# Designing a minibinder for a glycosyltransferase 2-like protein

The target is a glycosyltransferase 2-like domain-containing protein.

Target sequence: MARGDFVAILNSDDIYTLNRLDRLVAMQKETGAQCLFTDVVPISDSGAEFVVPAFGWNLWHQKNRNFYAQCGDLYTAFLKGNFMVTTSNLFMTAQAVQKVGKFCSLCYLHDYDFIFRMMLAFPGQVHYLQDEKLLYYRIHDGNTLGEAFPISVFA

Starting binder: SELMDRLWRRAPALLMLYMMFKQEMFMRRLNRMIRRGASDEELERLIDEHDRMRDEFERYVYGNGFTEKDLLEEYRRHQ

Here is the predicted structure of the unmutated complex.
Amino acid sequence: MARGDFVAILNSDDIYTLNRLDRLVAMQKETGAQCLFTDVVPISDSGAEFVVPAFGWNLWHQKNRNFYAQCGDLYTAFLKGNFMVTTSNLFMTAQAVQKVGKFCSLCYLHDYDFIFRMMLAFPGQVHYLQDEKLLYYRIHDGNTLGEAFPISVFA
Amino acid sequence: SELMDRLWRRAPALLMLYMMFKQEMFMRRLNRMIRRGASDEELERLIDEHDRMRDEFERYVYGNGFTEKDLLEEYRRHQ
């Protein structure tokens, strides 16, 4: 049961930076956003960061970030690709969670569908912290089962 | 493609759902190839292939006079 001002999600495979939650709370207070997400750093199974810009995953991620940088419109950027990457990147008000409700039952589309529904329910109130890499995303083959844990955040 | 045309004619939201699914499958394949040690050239070919498919999808959307917002509203209605 999420009883705080905000709800965050963390998949067991992913890692928050130490300052992620503090930074997101501060930015939420500044912007009034109902949902926030950040950039991510891809990591290996061992936790080694994939830092080379020419690495294919980084090329994909940067291309999708550039779509947003060019147009300033999250709807357009998300039609090009799910550059939020993982549900671990979601930080939401309790109000937003209540209004948008459940992830859809389509297993591969749940976060992609969810972010579109969030944008439709709260126009202009989804905030992307561009260039702030506050989440480590572990690359795996998709056969590894992870667990997602909602986190209640009090501010 | 013939599948994209069929989906679009039935409902724009169905083509959008198909493309969302293809993007997620692309990401899964990209991750698998990285895990298997695929070369930079192999990864770039996969990305280029996906980009061509996305370009075709965009031709259906913009070629029919839809904005991104119009497409998202069709998606919402189909829910």
């Amino acid at each position: 049961m999420a009883r705080g001002d905000f709800v965050a999600i963390l998949n067991s495979d992913d890692i928050y930076t130490l300052n992620r939650l503090d930074r997101l709370v501060a930015m939420q207070k500044e912007t009034g956003a109902q949902c926030l997400f950040t950039d991510v750093v891809p990591i290996s199974d061992s936790g080694a960061e994939f830092v080379v810009p020419a690495f294919g995953w980084n090329l994909w991620h940067q291309k999708n970030r550039n779509f947003y940088a060019q147009c300033g419109d999250l709807y357009t950027a998300f039609l090009k690709g799910n550059f939020m990457v993982t549900t671990s990147n979601l930080f939401m008000t309790a109000q937003a969670v209540q209004k948008v409700g459940k992830f859809c039952s389509l297993c591969y589309l749940h976060d992609y569908d969810f972010i579109f529904r969030m944008m439709l329910a709260f126009p202009g109130q989804v905030h992307y912290l561009q260039d702030e890499k506050l989440l480590y995303y572990r690359i795996h083959d998709g056969n590894t089962l992870g667990e997602a844990f909602p986190i209640s955040v009090f501010a | 493609s013939e599948l994209m045309d069929r989906l679009w004619r039935r409902a724009p939201a169905l083509l959008m759902l198909y493309m969302m699914f293809k993007q997620e499958m692309f990401m899964r394949r990209l991750n698998r190839m990285i895990r298997r040690g695929a070369s930079d050239e192999e990864l770039e070919r996969l990305i280029d292939e996906h980009d061509r498919m996305r370009d075709e999808f965009e031709r259906y959307v913009y070629g029919n006079g839809f904005t991104e917002k119009d497409l998202l509203e069709e998606y919402r209605r189909h829910q």

All structures and binding effects described here come from computed predictions, not from experiments.

1. What happens with Met16→Leu/Gln23→Tyr/Glu68→Phe, in the binder's second and fourth helices? The combination is predicted to be damaging. Leu16 keeps the target's Phe116 but loses Leu79. Tyr23 adds contact with target Trp60 and a hydrogen bond to the Asn82 backbone, while binder Glu24 loses its hold on Asn82 and Tyr112. Phe68 spreads farther over the target than glutamate did, reaching Tyr75, Phe78 and Phe116. Extra aromatic contact is evidently no guarantee of gain, and the starting sequence remains the working design.

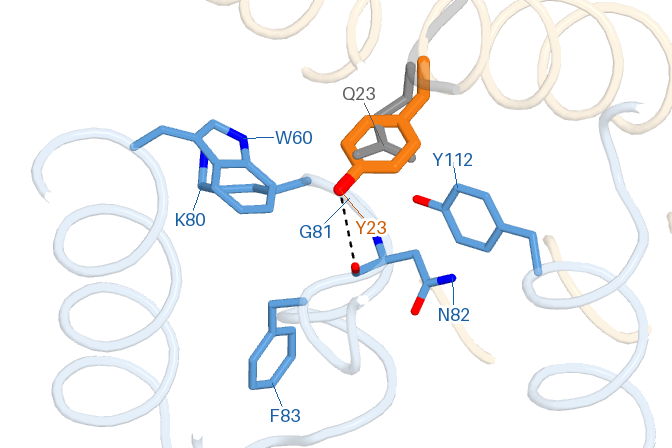
Gln23→Tyr near target Trp60, Gly81, Asn82 and Tyr112, with the old side chain gray, the new one orange and target residues blue. In every panel, a dashed line is a polar contact in that particular model; the text counts only contacts that most of the models share.

2. How does Arg32→Lys/Leu43→Pro/Glu73→Met fare? It is predicted to be severely damaging. Lys32 gives up arginine's contact with target Asp141, Pro43 keeps Gly56 but loses Phe55, and Met73 only grazes Leu120. Proline lacks the backbone NH used in helical hydrogen bonding and may disturb the binder's third helix, though its share of the damage is unknown.

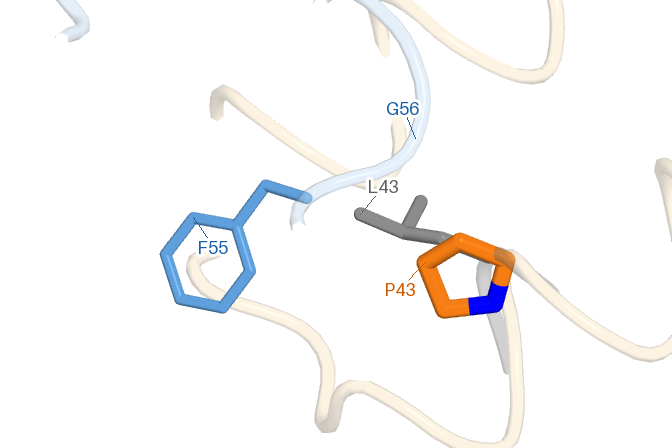
Leu43→Pro beside target Phe55 and Gly56.

3. What comes of Gln23→Glu/Arg32→Ile/Ile34→Phe, all in the second helix? This variant is predicted to be highly damaging. The original residues met target Gly81 and Tyr112 (from position 23), Asp141 (from 32), and Phe55, Trp57 and Ile139 (from 34). The variant cannot be placed reliably on the target, so there are no new contacts to explain the result.

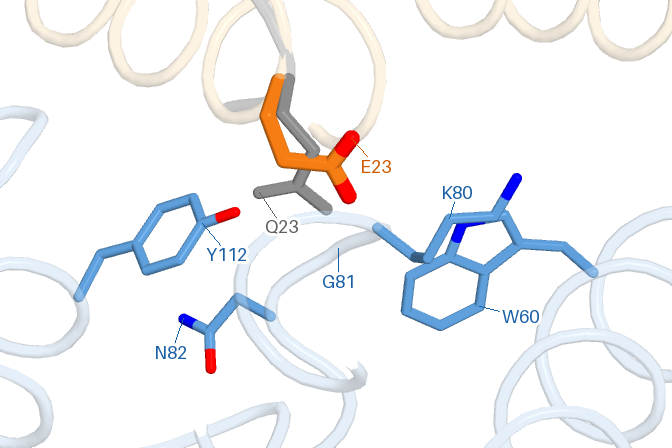
Gln23→Glu with target Trp60, Gly81, Asn82 and Tyr112.

4. Can histidine stand in for asparagine in Asn31→His? The mutation is predicted to be tolerated, with no clear change. His31 preserves the hydrogen bond to target Trp57 and the contact with Ile139, but rests against Tyr137 where asparagine formed a hydrogen bond. The polar ring seems an adequate substitute, and the working design keeps Asn31.

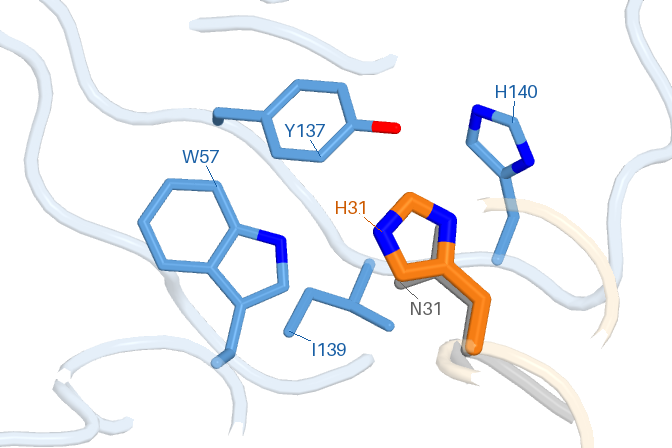
Asn31→His among target Trp57, Tyr137, Ile139 and His140.

5. What does Gln23→Glu do alone? The predicted effect is damaging. Glutamate meets target Gly81 and Tyr112 just as glutamine did, although binder Glu24 loses Tyr112 and Asn31 loses its bond to Trp57. Since the shape hardly changes, chemistry is the likelier cause: the new carboxylate cannot donate a hydrogen bond, and it adds negative charge beside Glu24.

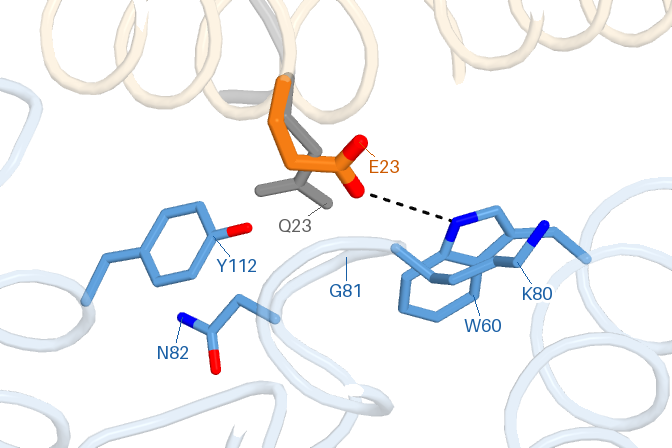
Gln23→Glu beside target Gly81, Asn82 and Tyr112.

6. Moving to the third helix, what follows from Asp51→Ser? This mutation is predicted to be damaging. Aspartate forms a salt bridge with target Lys63, which the short, neutral serine scarcely reaches. Hydrogen bonds from binder Glu24 and Asn31 also disappear, but the simplest inference is that this lysine-bearing surface favors an acid at position 51.

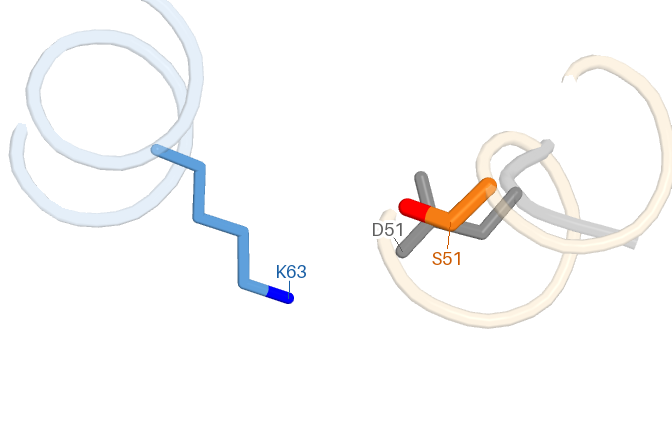
Asp51→Ser facing target Lys63.

7. Are two hydrophobic residues interchangeable in Leu71→Phe? The swap is predicted to be damaging. Leucine, in the fourth helix, lies against target Leu79, whereas phenylalanine finds no lasting contact with the target. Binder Leu72 picks up Leu120, apparently without compensating. The rigid ring probably fits this space less well than a branched aliphatic chain.

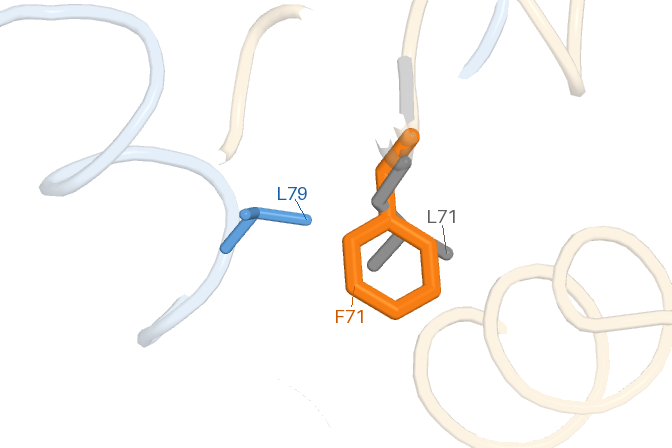
Leu71→Phe near target Leu79.

8. What is the effect of Gln23→Asn, which shortens the side chain by one carbon? It is predicted to be advantageous. Asparagine retains the contacts with target Gly81 and Tyr112 and adds hydrogen bonds to Tyr112 and the Leu79 backbone. The shorter amide seems to bring its polar atoms into register, outweighing contacts lost by binder Glu24 and Leu71. This variant becomes the working design.

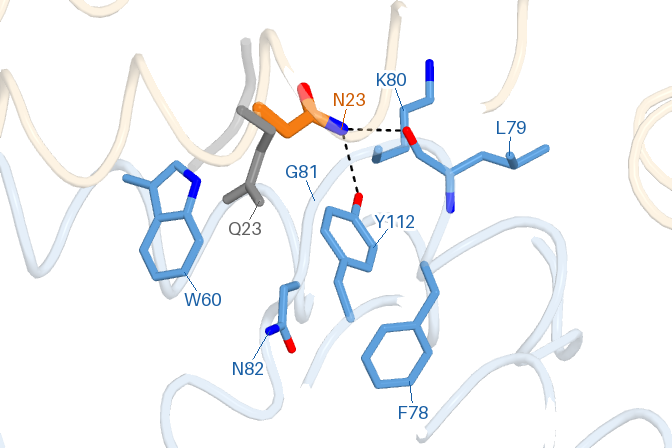
Gln23→Asn among target Leu79, Lys80, Gly81 and Tyr112.

9. How does the interface respond to Arg54→Met/Glu58→Leu/His78→Ala? Together these mutations are predicted to be advantageous. Met54 still lies along target Lys80 but lacks arginine's hydrogen bond to its backbone, which binder Asn23 now bonds in place of Leu79's. Leu58 trades a salt bridge with Lys80 for nonpolar contact with Phe67 and Leu79. Position 78 has no persistent target contact either way. Covering a hydrophobic patch and removing a positive charge beside a lysine could both help, but neither is isolated. All three mutations join the working design.

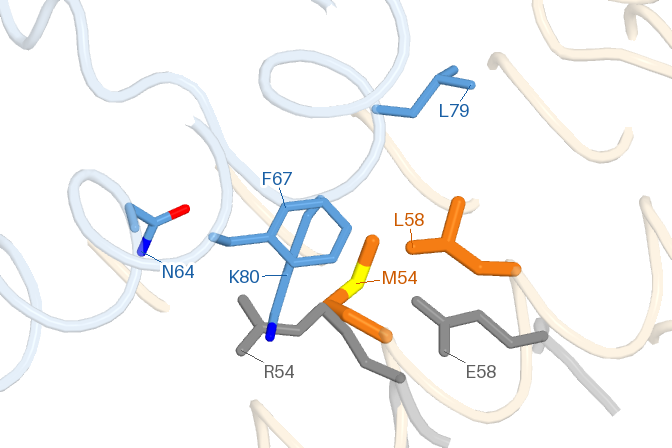
Arg54→Met/Glu58→Leu beside target Phe67, Leu79 and Lys80.

10. Where does Asn23→His/Asp40→Glu/Leu58→Glu lead? The prediction is that it is damaging. His23 reaches target Trp60 and bonds to the Asn82 backbone, much as tyrosine did, but forfeits asparagine's bonds to Lys80 and Tyr112. Glu40 gains a bond to the Gly56 backbone. Glu58 restores the Lys80 salt bridge at the expense of Phe67 and Leu79, and binder Asp48 loses its bridge to Lys63. The new polar contacts apparently fail to replace those given up.

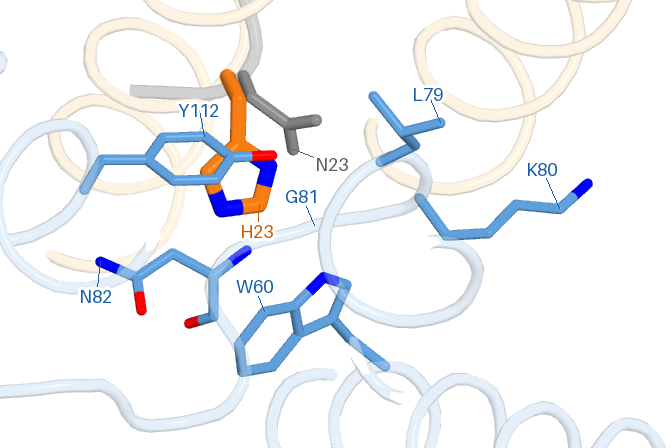
Asn23→His among target Trp60, Lys80, Asn82 and Tyr112.

11. What does Met16→Leu do by itself? It is predicted to be tolerated, leaving the design about level. Methionine spans target Leu79 and Phe116, while leucine here touches only Leu79. Partial hydrophobic cover seems sufficient, which suggests that the first variant's trouble lay at position 23 or 68, although the background has since changed. Met16 stays.

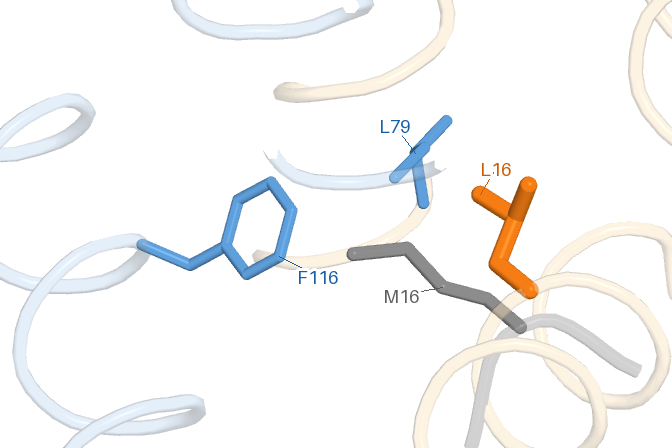
Met16→Leu near target Leu79 and Phe116.

12. How about Glu68→Ser, in the fourth helix? This change is predicted to be advantageous. In the working design, glutamate sits close to the like-charged target Asp73. Serine removes that pairing, settles against Tyr75 and Thr76, and forms a hydrogen bond with Thr76, as binder Tyr62 now does too. Relief of repulsion and a well-placed hydroxyl probably both contribute. Ser68 is carried forward.

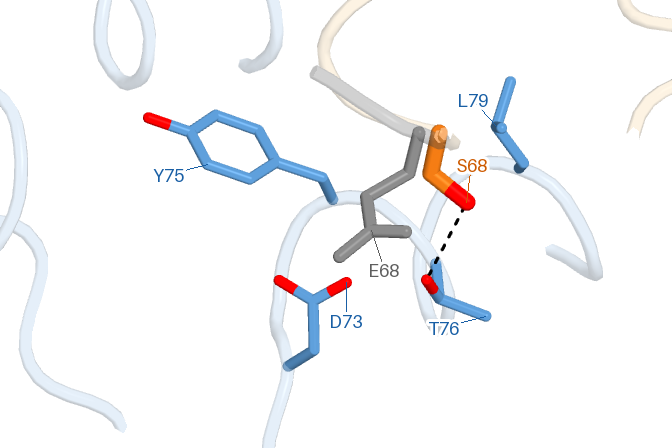
Glu68→Ser beside target Asp73, Tyr75 and Thr76.

13. What results from Arg32→His/Phe57→Thr/Glu73→Phe, spread over three helices? The set is predicted to be strongly damaging. His32 only brushes target Asp141, Thr57 loses phenylalanine's contact with Leu79, and Phe73 loses glutamate's contact with Leu120. Binder Ser68 also lets go of Thr76, and Leu71 of Leu79. Thinner hydrophobic cover around Leu79 is a plausible cause, but no single mutation can be blamed.

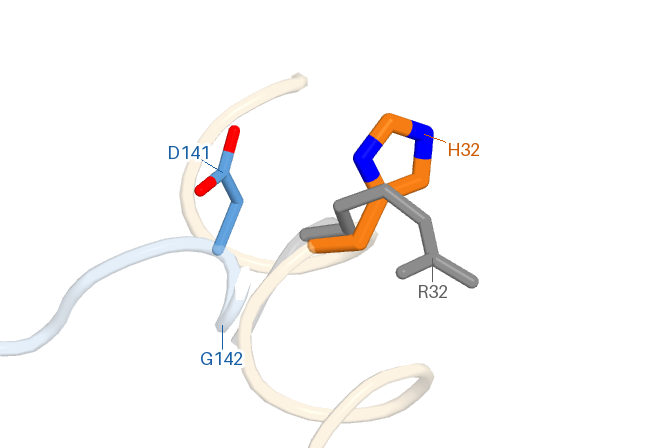
Arg32→His near target Asp141 and Gly142.

14. What does a charge reversal, Glu44→Arg, do in the third helix? It is predicted to be tolerated, with little difference either way. Glutamate leans on target Leu59 and arginine only skims it. Neither forms a salt bridge with the target, which may explain why the sign of the charge matters so little. The working design retains Glu44.

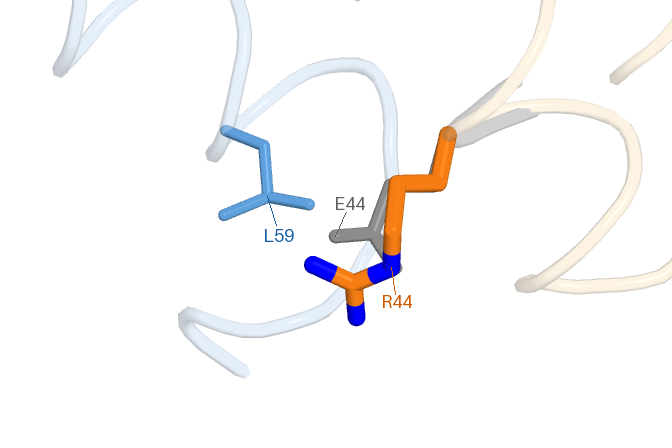
Glu44→Arg beside target Leu59.

15. And how does Ser68→Asp compare? It is predicted to be severely damaging. Aspartate still touches target Tyr75, but loses the hydrogen bond to Thr76 and puts negative charge back beside Asp73. Both acids at position 68 fare worse than serine, so shortness alone does not appear to be enough: neutrality and the hydroxyl probably matter.

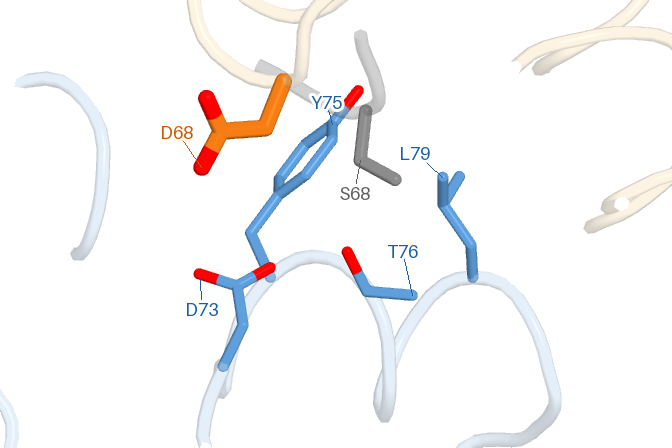
Ser68→Asp near target Asp73, Tyr75 and Thr76.

16. What is the net effect of Met20→Leu/Asp40→Met/Arg76→Gln? The trio is predicted to be tolerated, with no clear gain. Leu20 keeps target Tyr112 and Phe116 and adds Leu79, Met40 firms up a marginal contact with Ala54, and Gln76 meets Leu120 as arginine did. Meanwhile binder Met16 loses Phe116 and Asn23 sits less closely against Tyr112. Gains and losses may cancel, and the working design is unchanged.

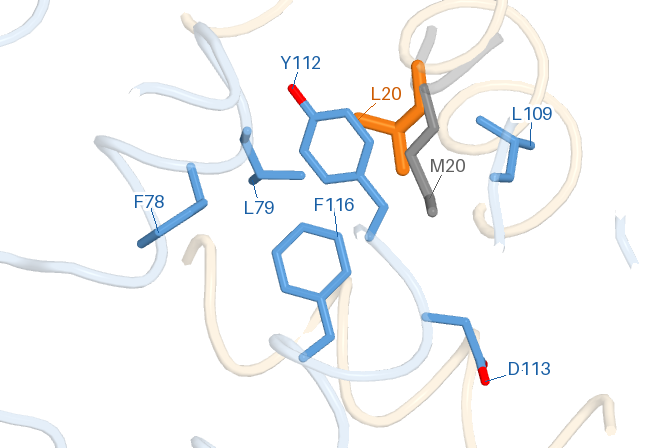
Met20→Leu among target Leu79, Tyr112 and Phe116.

17. How does Phe21→Pro/Glu24→Arg/Leu43→Tyr turn out? Predictions mark it as heavily damaging. Pro21 contacts target Leu109, which phenylalanine only grazed. Arg24 removes the like-charge pairing with Asp111 and bonds to the Tyr108 backbone, while Tyr43 meets Gly56 as leucine did. These contacts look harmless, yet binder Met16, Asn31 and Ile47 all lose interactions. Proline may distort the second helix, though the other mutations cannot be cleared.

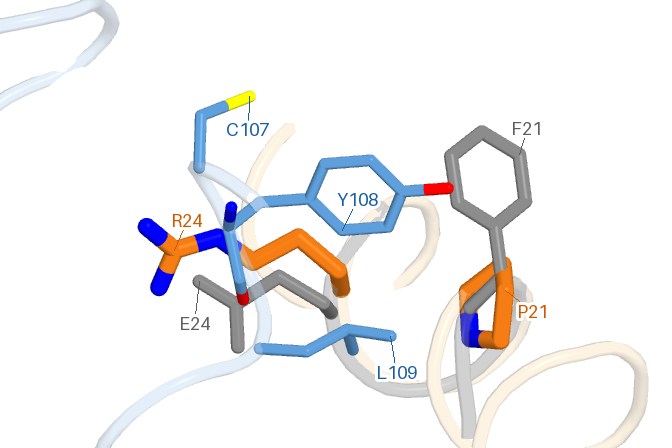
Phe21→Pro/Glu24→Arg beside target Cys107, Tyr108 and Leu109.

18. What happens when Glu24→Ile replaces an acid with a hydrophobic residue? The mutation is predicted to be tolerated, with essentially no change. Isoleucine keeps target Tyr108, adds Leu109 and Tyr112, and removes the charge near Asp111, while binder Tyr75 loses some contact with Asp113. The contacts do not explain why this brings no gain, and Glu24 is retained.

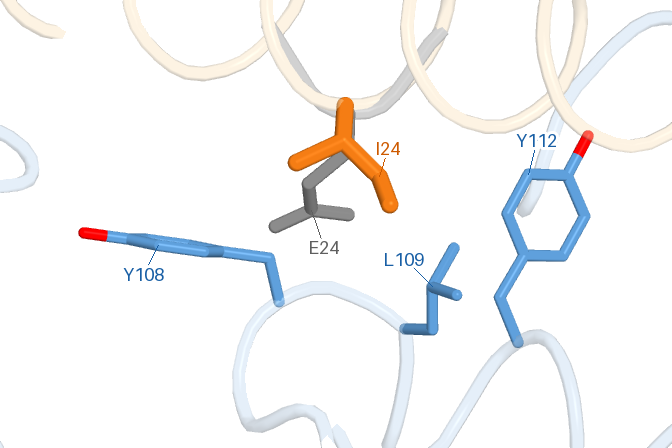
Glu24→Ile among target Tyr108, Leu109 and Tyr112.

The best design overall is variant 12, which carries Gln23→Asn/Arg54→Met/Glu58→Leu/Glu68→Ser/His78→Ala. Its interface is modelled with confidence, and it is predicted to be a large improvement on the start.

Final binder: SELMDRLWRRAPALLMLYMMFKNEMFMRRLNRMIRRGASDEELERLIDEHDRMMDEFLRYVYGNGFTSKDLLEEYRRAQ

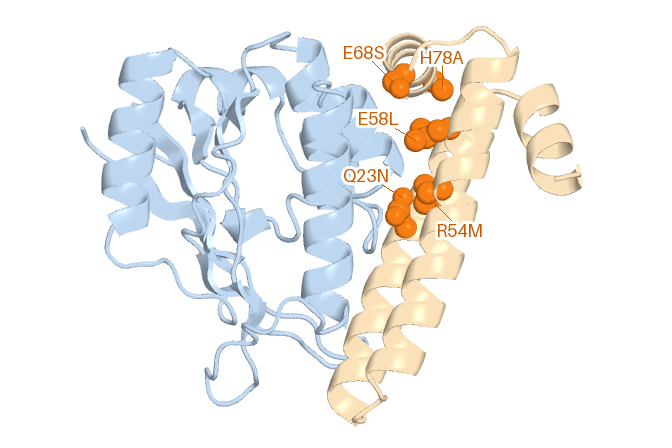
The whole final complex, with the target pale blue, the binder pale orange and side chains that differ from the start as orange spheres.

So what does this target want from a binder? The predictions favor broad hydrophobic cover with a few precisely placed polar groups. Binder Met16, Met20, Phe57, Leu58, Leu71 and Leu72 cover the target surface formed by Phe67, Leu79, Tyr112, Phe116 and Leu120. Binder Phe26, Met27, Leu30, Ile34 and Ile47 cover the one formed by Phe55, Trp57 and Trp60, although most of these were never varied.

The clearest predicted preferences are for a short amide at binder position 23, bonding to target Tyr112 and the Lys80 backbone, and a small neutral hydroxyl at 68, bonding to Thr76. An acid is favored at 51, where it joins binder Asp48 and Asp55 in pairing with target Lys63 and Lys80. Methionine at 54 and leucine at 58 are favored as part of a group, while positions 16, 24, 31 and 44 each accept the alternative tried alone.

The predictions argue against acids at 23 and 68 and against phenylalanine at 71. Rings at 23, prolines within helices and replacements of Arg32 appear only in damaging combinations, so they call for caution without being individually shown to be harmful.